The target is a glutaredoxin family protein from Mycobacteriales: MFPFRTSRSRKAPQAHASPGSSPDQPSGGHAVTLLTRASCGSCARVLEQIRPVVDGAGATLEVVDVESPSAFPGAAAEFGDRVPVVLVDGAEFACWEVDNEDLAAALGAAK

The starting binder is a nanobody, numbered sequentially along its chain rather than by antibody convention: QVQLVESGGGLVQAGGSLRLSCTASGRTLSTFNVAWFRQAPGKEREFLATVSPRRGRTYYMDSVKGRFTISRDKGKNTVYLQMDSLKPEDTAVYYCTAVRLGPRVEQYWGQGTQVTVSS

This is the structural model for those sequences.
Amino acid sequence: MFPFRTSRSRKAPQAHASPGSSPDQPSGGHAVTLLTRASCGSCARVLEQIRPVVDGAGATLEVVDVESPSAFPGAAAEFGDRVPVVLVDGAEFACWEVDNEDLAAALGAAK
Amino acid sequence: QVQLVESGGGLVQAGGSLRLSCTASGRTLSTFNVAWFRQAPGKEREFLATVSPRRGRTYYMDSVKGRFTISRDKGKNTVYLQMDSLKPEDTAVYYCTAVRLGPRVEQYWGQGTQVTVSS
């Protein structure tokens, strides 16, 4: 049985940058992180959905597998039920699905 | 604070339909991502479907796509899961969850409603 949880607010943890981030991506703009896991059926779809918006905004995009040894401690416990999770500048922007128009607006705003 | 209450579960024959409801009290669900999960005995909790807060965009896992529909009810502060073409493997406790994103993430869960599909 899934236990009830009382109201609890929690700041999203900062994601680590992937070592494989593209060197051609502009610096100085927003940083987008997509949190994933191997068992996530929709994570690849969301990655392909957001890539053109992130690239078009000149933001960086990194993909972090929350179960990878290189992920920050506790990532799978915190985010595993909500993947795919999109972070913008370390703050949780969306989970499970992403609205590309909302993402574009967020990436167009000043940091 | 938000309390979520699921209802509409029950016993149904294979091929039948049920509509589950997730009603919130305390605050409007309009600013929350809402999702349905289920958990069968001896299995991990399984994500099924979600509806976004602003534009109402929906996503479904392949196992339920085309059979289940998530929707919001204007004015009733309720999210539904319409389940058609039910199969015995859909037997589980169904949970709704609501997440509001921002500087602090808020997440709430309902107590669950049992769905049993007989063959």

The site centres on target W96, a loop residue surrounded by binder N33, A35, F37, F47, T50, T97 and V99. The binder's CDR2 meets target R45 and an acidic patch of E97, D99 and D102, while CDR3 lies against target R82 and the strand from E92 to C95. All structures and changes in binding described here are computed by a model, not measured. Each mutant is compared with the template, the best design so far.

The first mutant combines R104P and V105R in CDR3. Binder R104 has no lasting contact with the target, and V105 rests against target E92. Predicted binding is reduced, and the mutant cannot be placed reliably on the target. Proline may restrict the loop, or arginine may fit poorly in place of valine, but the two effects cannot be separated.

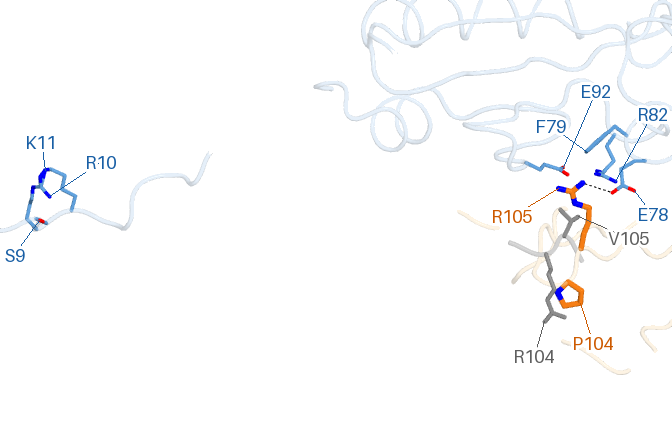
R104P and V105R near target R10, R82 and E92, with old side chains in gray, new ones in orange and target residues in blue. Each close-up shows one of several predicted models, with close polar atoms joined by dashes; some don't hold up in repeat predictions, and the text doesn't count them.

R55N replaces a CDR2 arginine that forms salt bridges with target D99 and D102. Predicted affinity falls. The new pose is uncertain, but a short, neutral asparagine probably lacks both the reach and the charge this acidic patch favors.

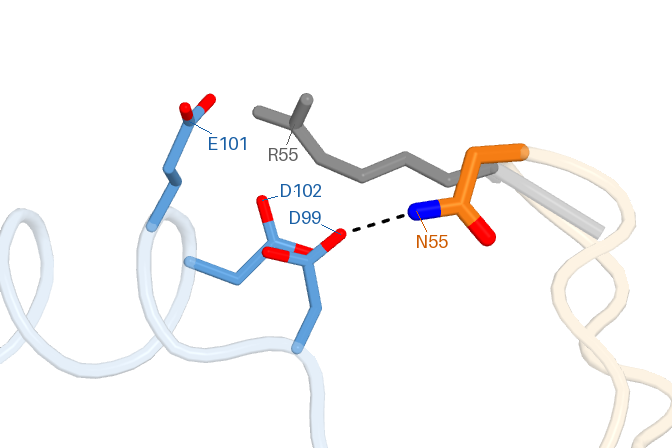
R55N beside target D99, E101 and D102.

N33D and R57I come together, changing a residue that touches target W96 and an arginine that pairs with target D99. The result is a predicted loss, with no dependable pose. Both mutations make the binder less positive near an acidic surface, and isoleucine cannot form a salt bridge, so either could be responsible.

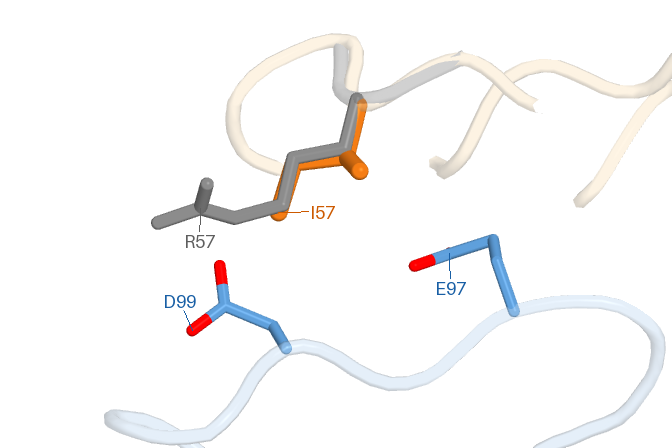
R57I, overlaid on the template's pose, with target E97 and D99.

R104G removes a CDR3 side chain that has no steady partner on the target. Predicted binding is reduced, and the pose is unresolved. The contacts do not explain this, although glycine may make the loop too flexible.

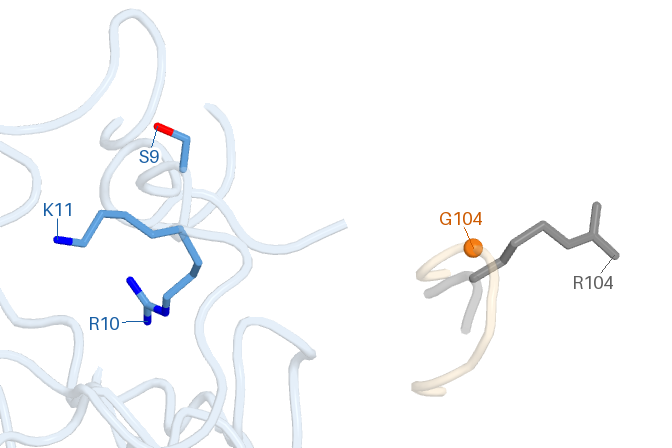
R104G near target S9, R10 and K11.

V34I and A35R enlarge neighbouring CDR1 residues: V34 only grazes target W96, while A35 sits against it. Predicted affinity falls. No reliable pose emerges, and crowding of the tryptophan by arginine is a plausible cause, though V34I may contribute.

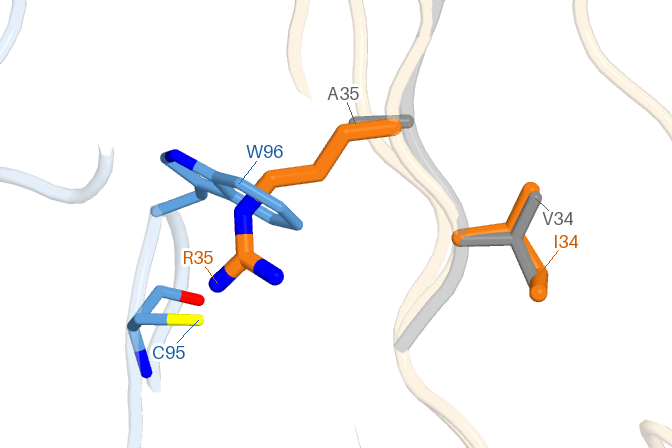
V34I and A35R, overlaid on the template's pose, with target C95 and W96.

A35S adds a hydroxyl beside target W96, and the accompanying R104K keeps the charge at a position without regular contacts. The pair gives a predicted loss and no clear pose. Serine may be too polar for the space around the ring, but the lysine cannot be ruled out.

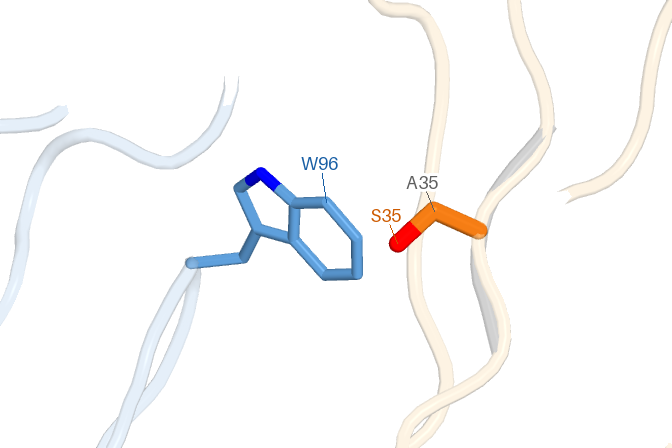
A35S, overlaid on the template's pose, beside target W96.

V105I adds one carbon to the binder side chain that leans on target E92. Predicted binding is reduced. There is no trustworthy pose to explain why, though the loss may mean that room here is limited.

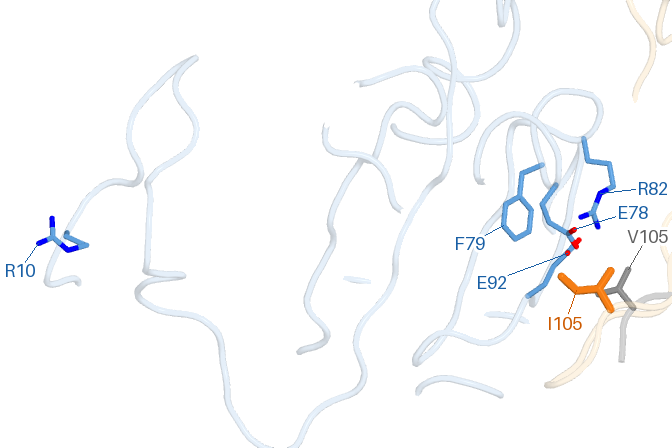
V105I among target R10, F79, R82 and E92.

L101E is then paired with V105I. Binder L101 lies along target E92, F93 and A94, and V105 also meets E92. Predicted affinity falls, and the placement is uncertain. A glutamate next to target E92 could be repelled, but V105I gives a loss on its own, so the cost of L101E is unknown. The starting design is still the template.

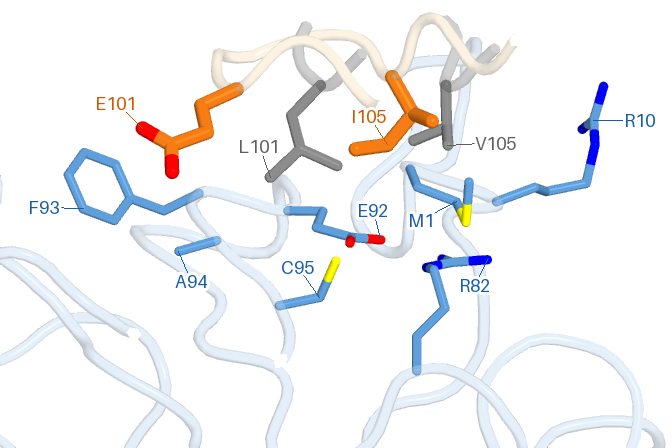
L101E and V105I with target R82 and the strand from E92 to C95.

Q107D puts a negative charge on a CDR3 position that only brushes target R82. The predicted gain is large, and this mutant becomes the template. D107 forms salt bridges with target R8, R10 and R82 and hydrogen bonds to the backbone of R8. Binder P103 gains a backbone hydrogen bond with target A12, and binder R45 meets target R5 despite their like charges, while binder V99 loses target C95. The likely reason for the gain is that aspartate links target R82 with the arginine-rich N-terminal segment, extending the interface.

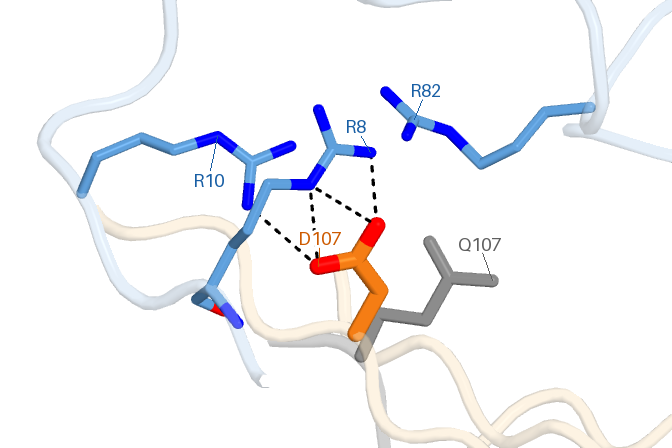
Q107D with target R8, R10 and R82.

L101M exchanges the binder leucine, which now touches target E92 and A94, for a longer, unbranched side chain. Predicted affinity falls sharply, and the mutation is not kept. M101 covers target E92 through C95, and binder V99 regains C95. Binder V105 returns to target E92 but loses its packing and backbone hydrogen bond with target R10, and binder R45 no longer packs against target R5. A looser hold on the N-terminal segment may matter, but these mixed changes do not clearly explain so large a loss.

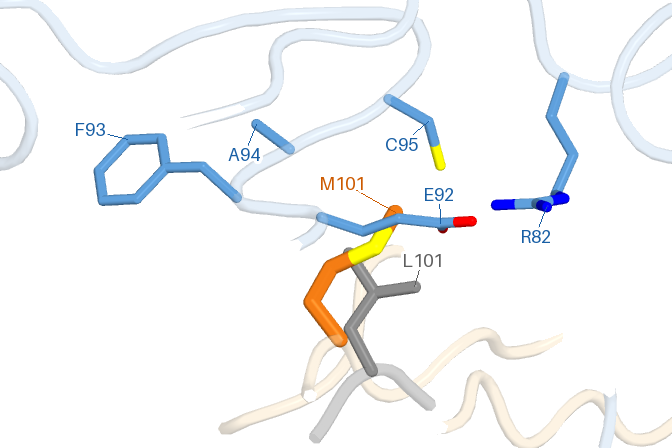
L101M beside target R82, E92, F93, A94 and C95.

A35W places the largest side chain where binder alanine meets target W96. Predicted binding is greatly reduced, and no convincing pose is found. The added ring probably takes the space that W96 needs. This single mutation supports the idea that position 35 has to stay small.

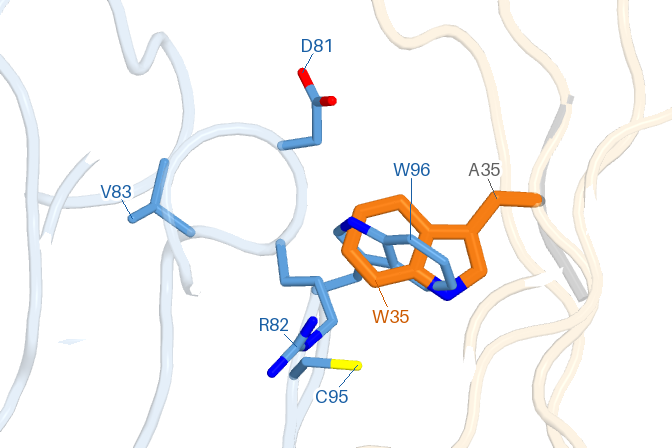
A35W, overlaid on the template's pose, with target D81, R82, C95 and W96.

R104G and Y108L alter binder residues facing the target's N-terminal segment. In this template R104 hydrogen bonds to the backbone of target S9 and lies against R10, while Y108 touches target S7. A large predicted loss follows, without a settled pose. Lost contacts and a looser CDR3 are both plausible causes. R104G was unfavorable alone in the starting design, but its share here is unknown.

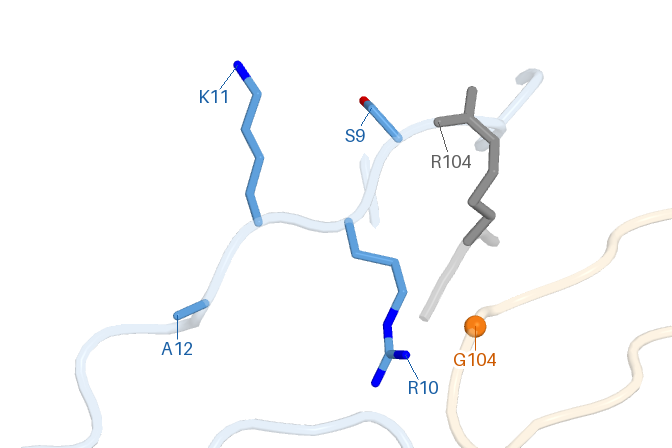
R104G with target S9, R10, K11 and A12.

The next mutant carries N33Q and Y59H. Binder N33 borders target W96, and Y59 rests on target S42 and R45. Predicted binding is improved, and both mutations enter the template. Q33 stays against W96, while H59 hydrogen bonds to target S42 and R45 and touches E97. Binder V99 and W109 pick up target C95 and F4 respectively, and binder R45 loses its packing with target R5. Histidine may suit these polar neighbours better than tyrosine does, but neither mutation is tested alone.

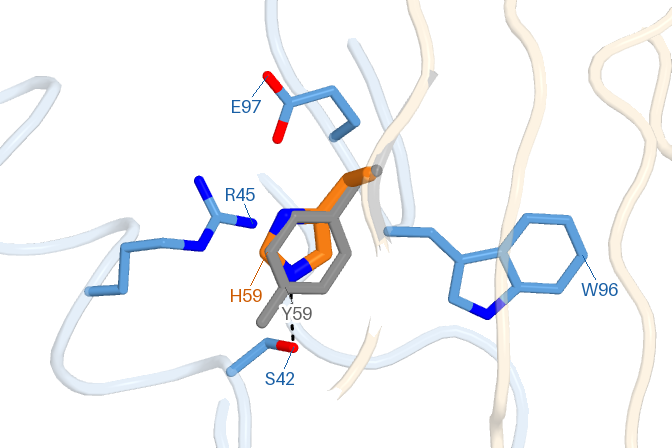
Y59H with target S42, R45, W96 and E97.

Y108T swaps the binder ring that contacts target S7 for a small polar side chain. Predicted binding is essentially unchanged, and the template keeps its tyrosine. T108 still touches S7, although binder W109 loses a backbone hydrogen bond with that serine and binder R45 loses target F4. The ring itself therefore seems dispensable in this setting.

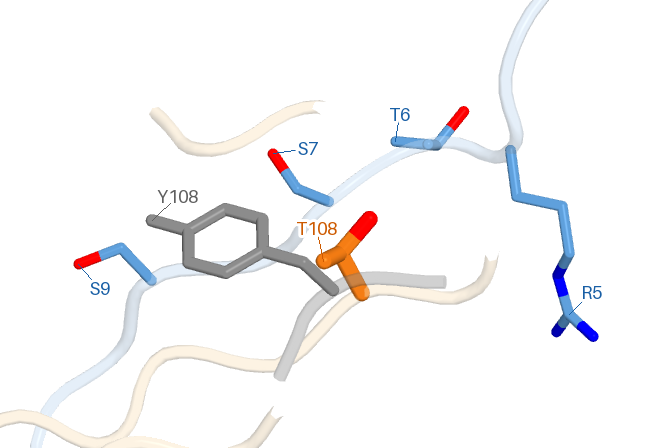
Y108T near target R5, T6, S7 and S9.

T31D is combined with L101M. Binder T31 has no stable target contact, and L101 touches target E92 and A94. Predicted affinity rises, and both mutations are carried forward. D31 also lacks a steady partner, while M101 spans target E92 through C95. Binder R55 and V105 gain packing with target D99 and E92 respectively; binder H59 loses target E97, and binder R45 and W109 lose target F4. Methionine made the same strand contacts when it gave a large loss, so they cannot explain the reversal. The difference may lie with D31, with the Q33 and H59 background, or with their combination.

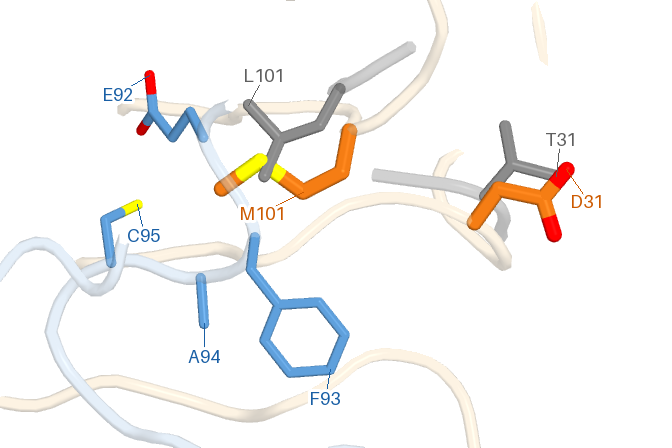
T31D and L101M, shown with target E92, F93, A94 and C95.

A35L and D107V change the binder alanine beside target W96 and the aspartate that now forms salt bridges with target R5 and R82. Predicted affinity falls steeply, and the pose is undetermined. Leucine may crowd W96, and valine cannot pair with arginine. Both readings agree with earlier mutants, but their shares cannot be told apart.

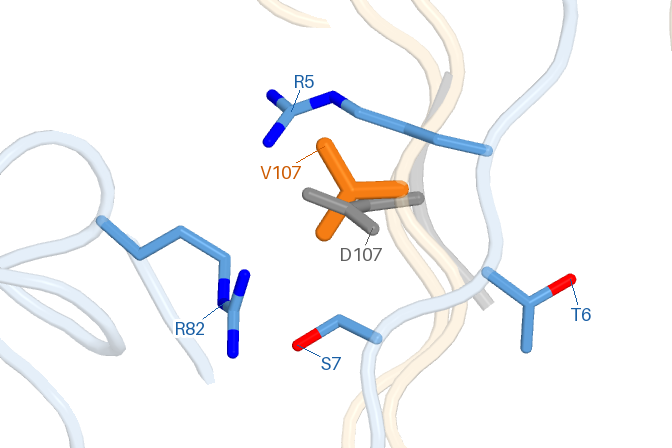
D107V, overlaid on the template's pose, with target R5, T6, S7 and R82.

E106N removes the charge from a CDR3 residue with no consistent target contact. The outcome is a predicted loss, and the template stands. N106 hydrogen bonds to target S9, while binder R57 switches its salt bridge from target D99 to E97. That switch, or the loss of negative charge near the basic N-terminal segment, may outweigh the new bond.

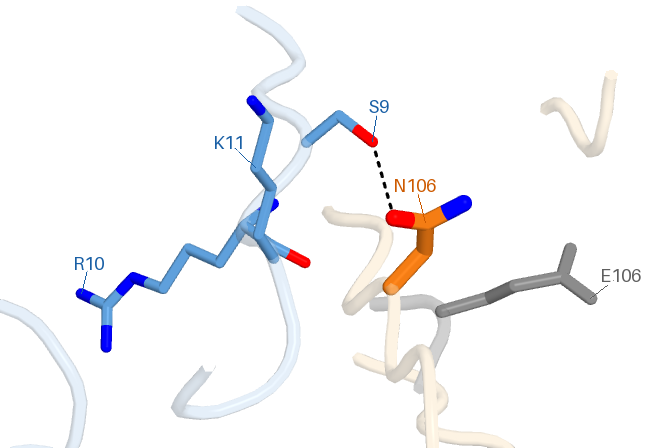
E106N near target S9, R10 and K11, with the template overlaid on the mutant's pose.

The best design carries T31D, N33Q, Y59H, L101M and Q107D. Its predicted binding is greatly improved over the start, and its interface is modelled with moderate confidence.

Its sequence is: QVQLVESGGGLVQAGGSLRLSCTASGRTLSDFQVAWFRQAPGKEREFLATVSPRRGRTHYMDSVKGRFTISRDKGKNTVYLQMDSLKPEDTAVYYCTAVRMGPRVEDYWGQGTQVTVSS

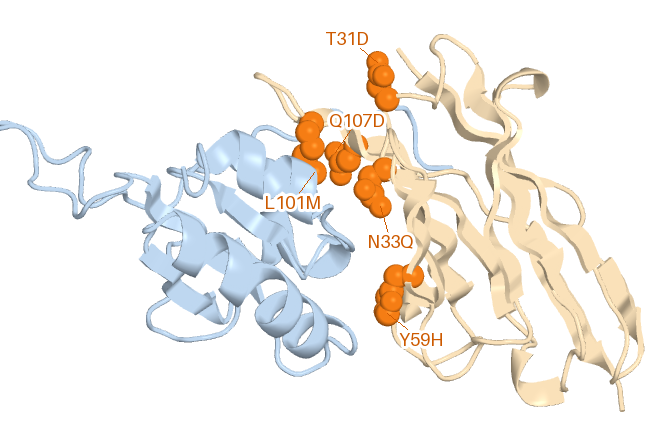
The whole final complex, with the target in pale blue, the binder in pale orange and side chains that differ from the start as orange spheres.

The predictions favor a binder that encloses target W96 and matches the charges around it. Binder Q33, A35, F37, F47, T50, T97 and V99 line the tryptophan's pocket. Position 35 is best left as alanine, since every mutant that replaces it shows a predicted loss, although only A35W tests it alone.

The target's acidic patch of D99, E101 and D102 is met by binder arginines at 54, 55 and 57, with the most direct evidence for R55. Target R82 and the N-terminal arginines favor aspartate at binder 107, the only single mutation to give a predicted gain. Its N-terminal partners shift between models, so the pairing with R82 is the more dependable feature.

At the edges, the predictions favor binder H59 against target S42 and R45, introduced together with Q33, and hydrophobic side chains at binder 101 and 105 along the target strand. Valine is preferred at 105, while methionine at 101 is supported only alongside D31, Q33 and H59. Binder 108 tolerates threonine. The changes to avoid are bulk at 35, loss of the CDR2 arginines or of the acid at 107, and glycine at 104. A lack of visible contacts does not make a position free to change: R104G and E106N each alter such a residue, and each reduces predicted binding.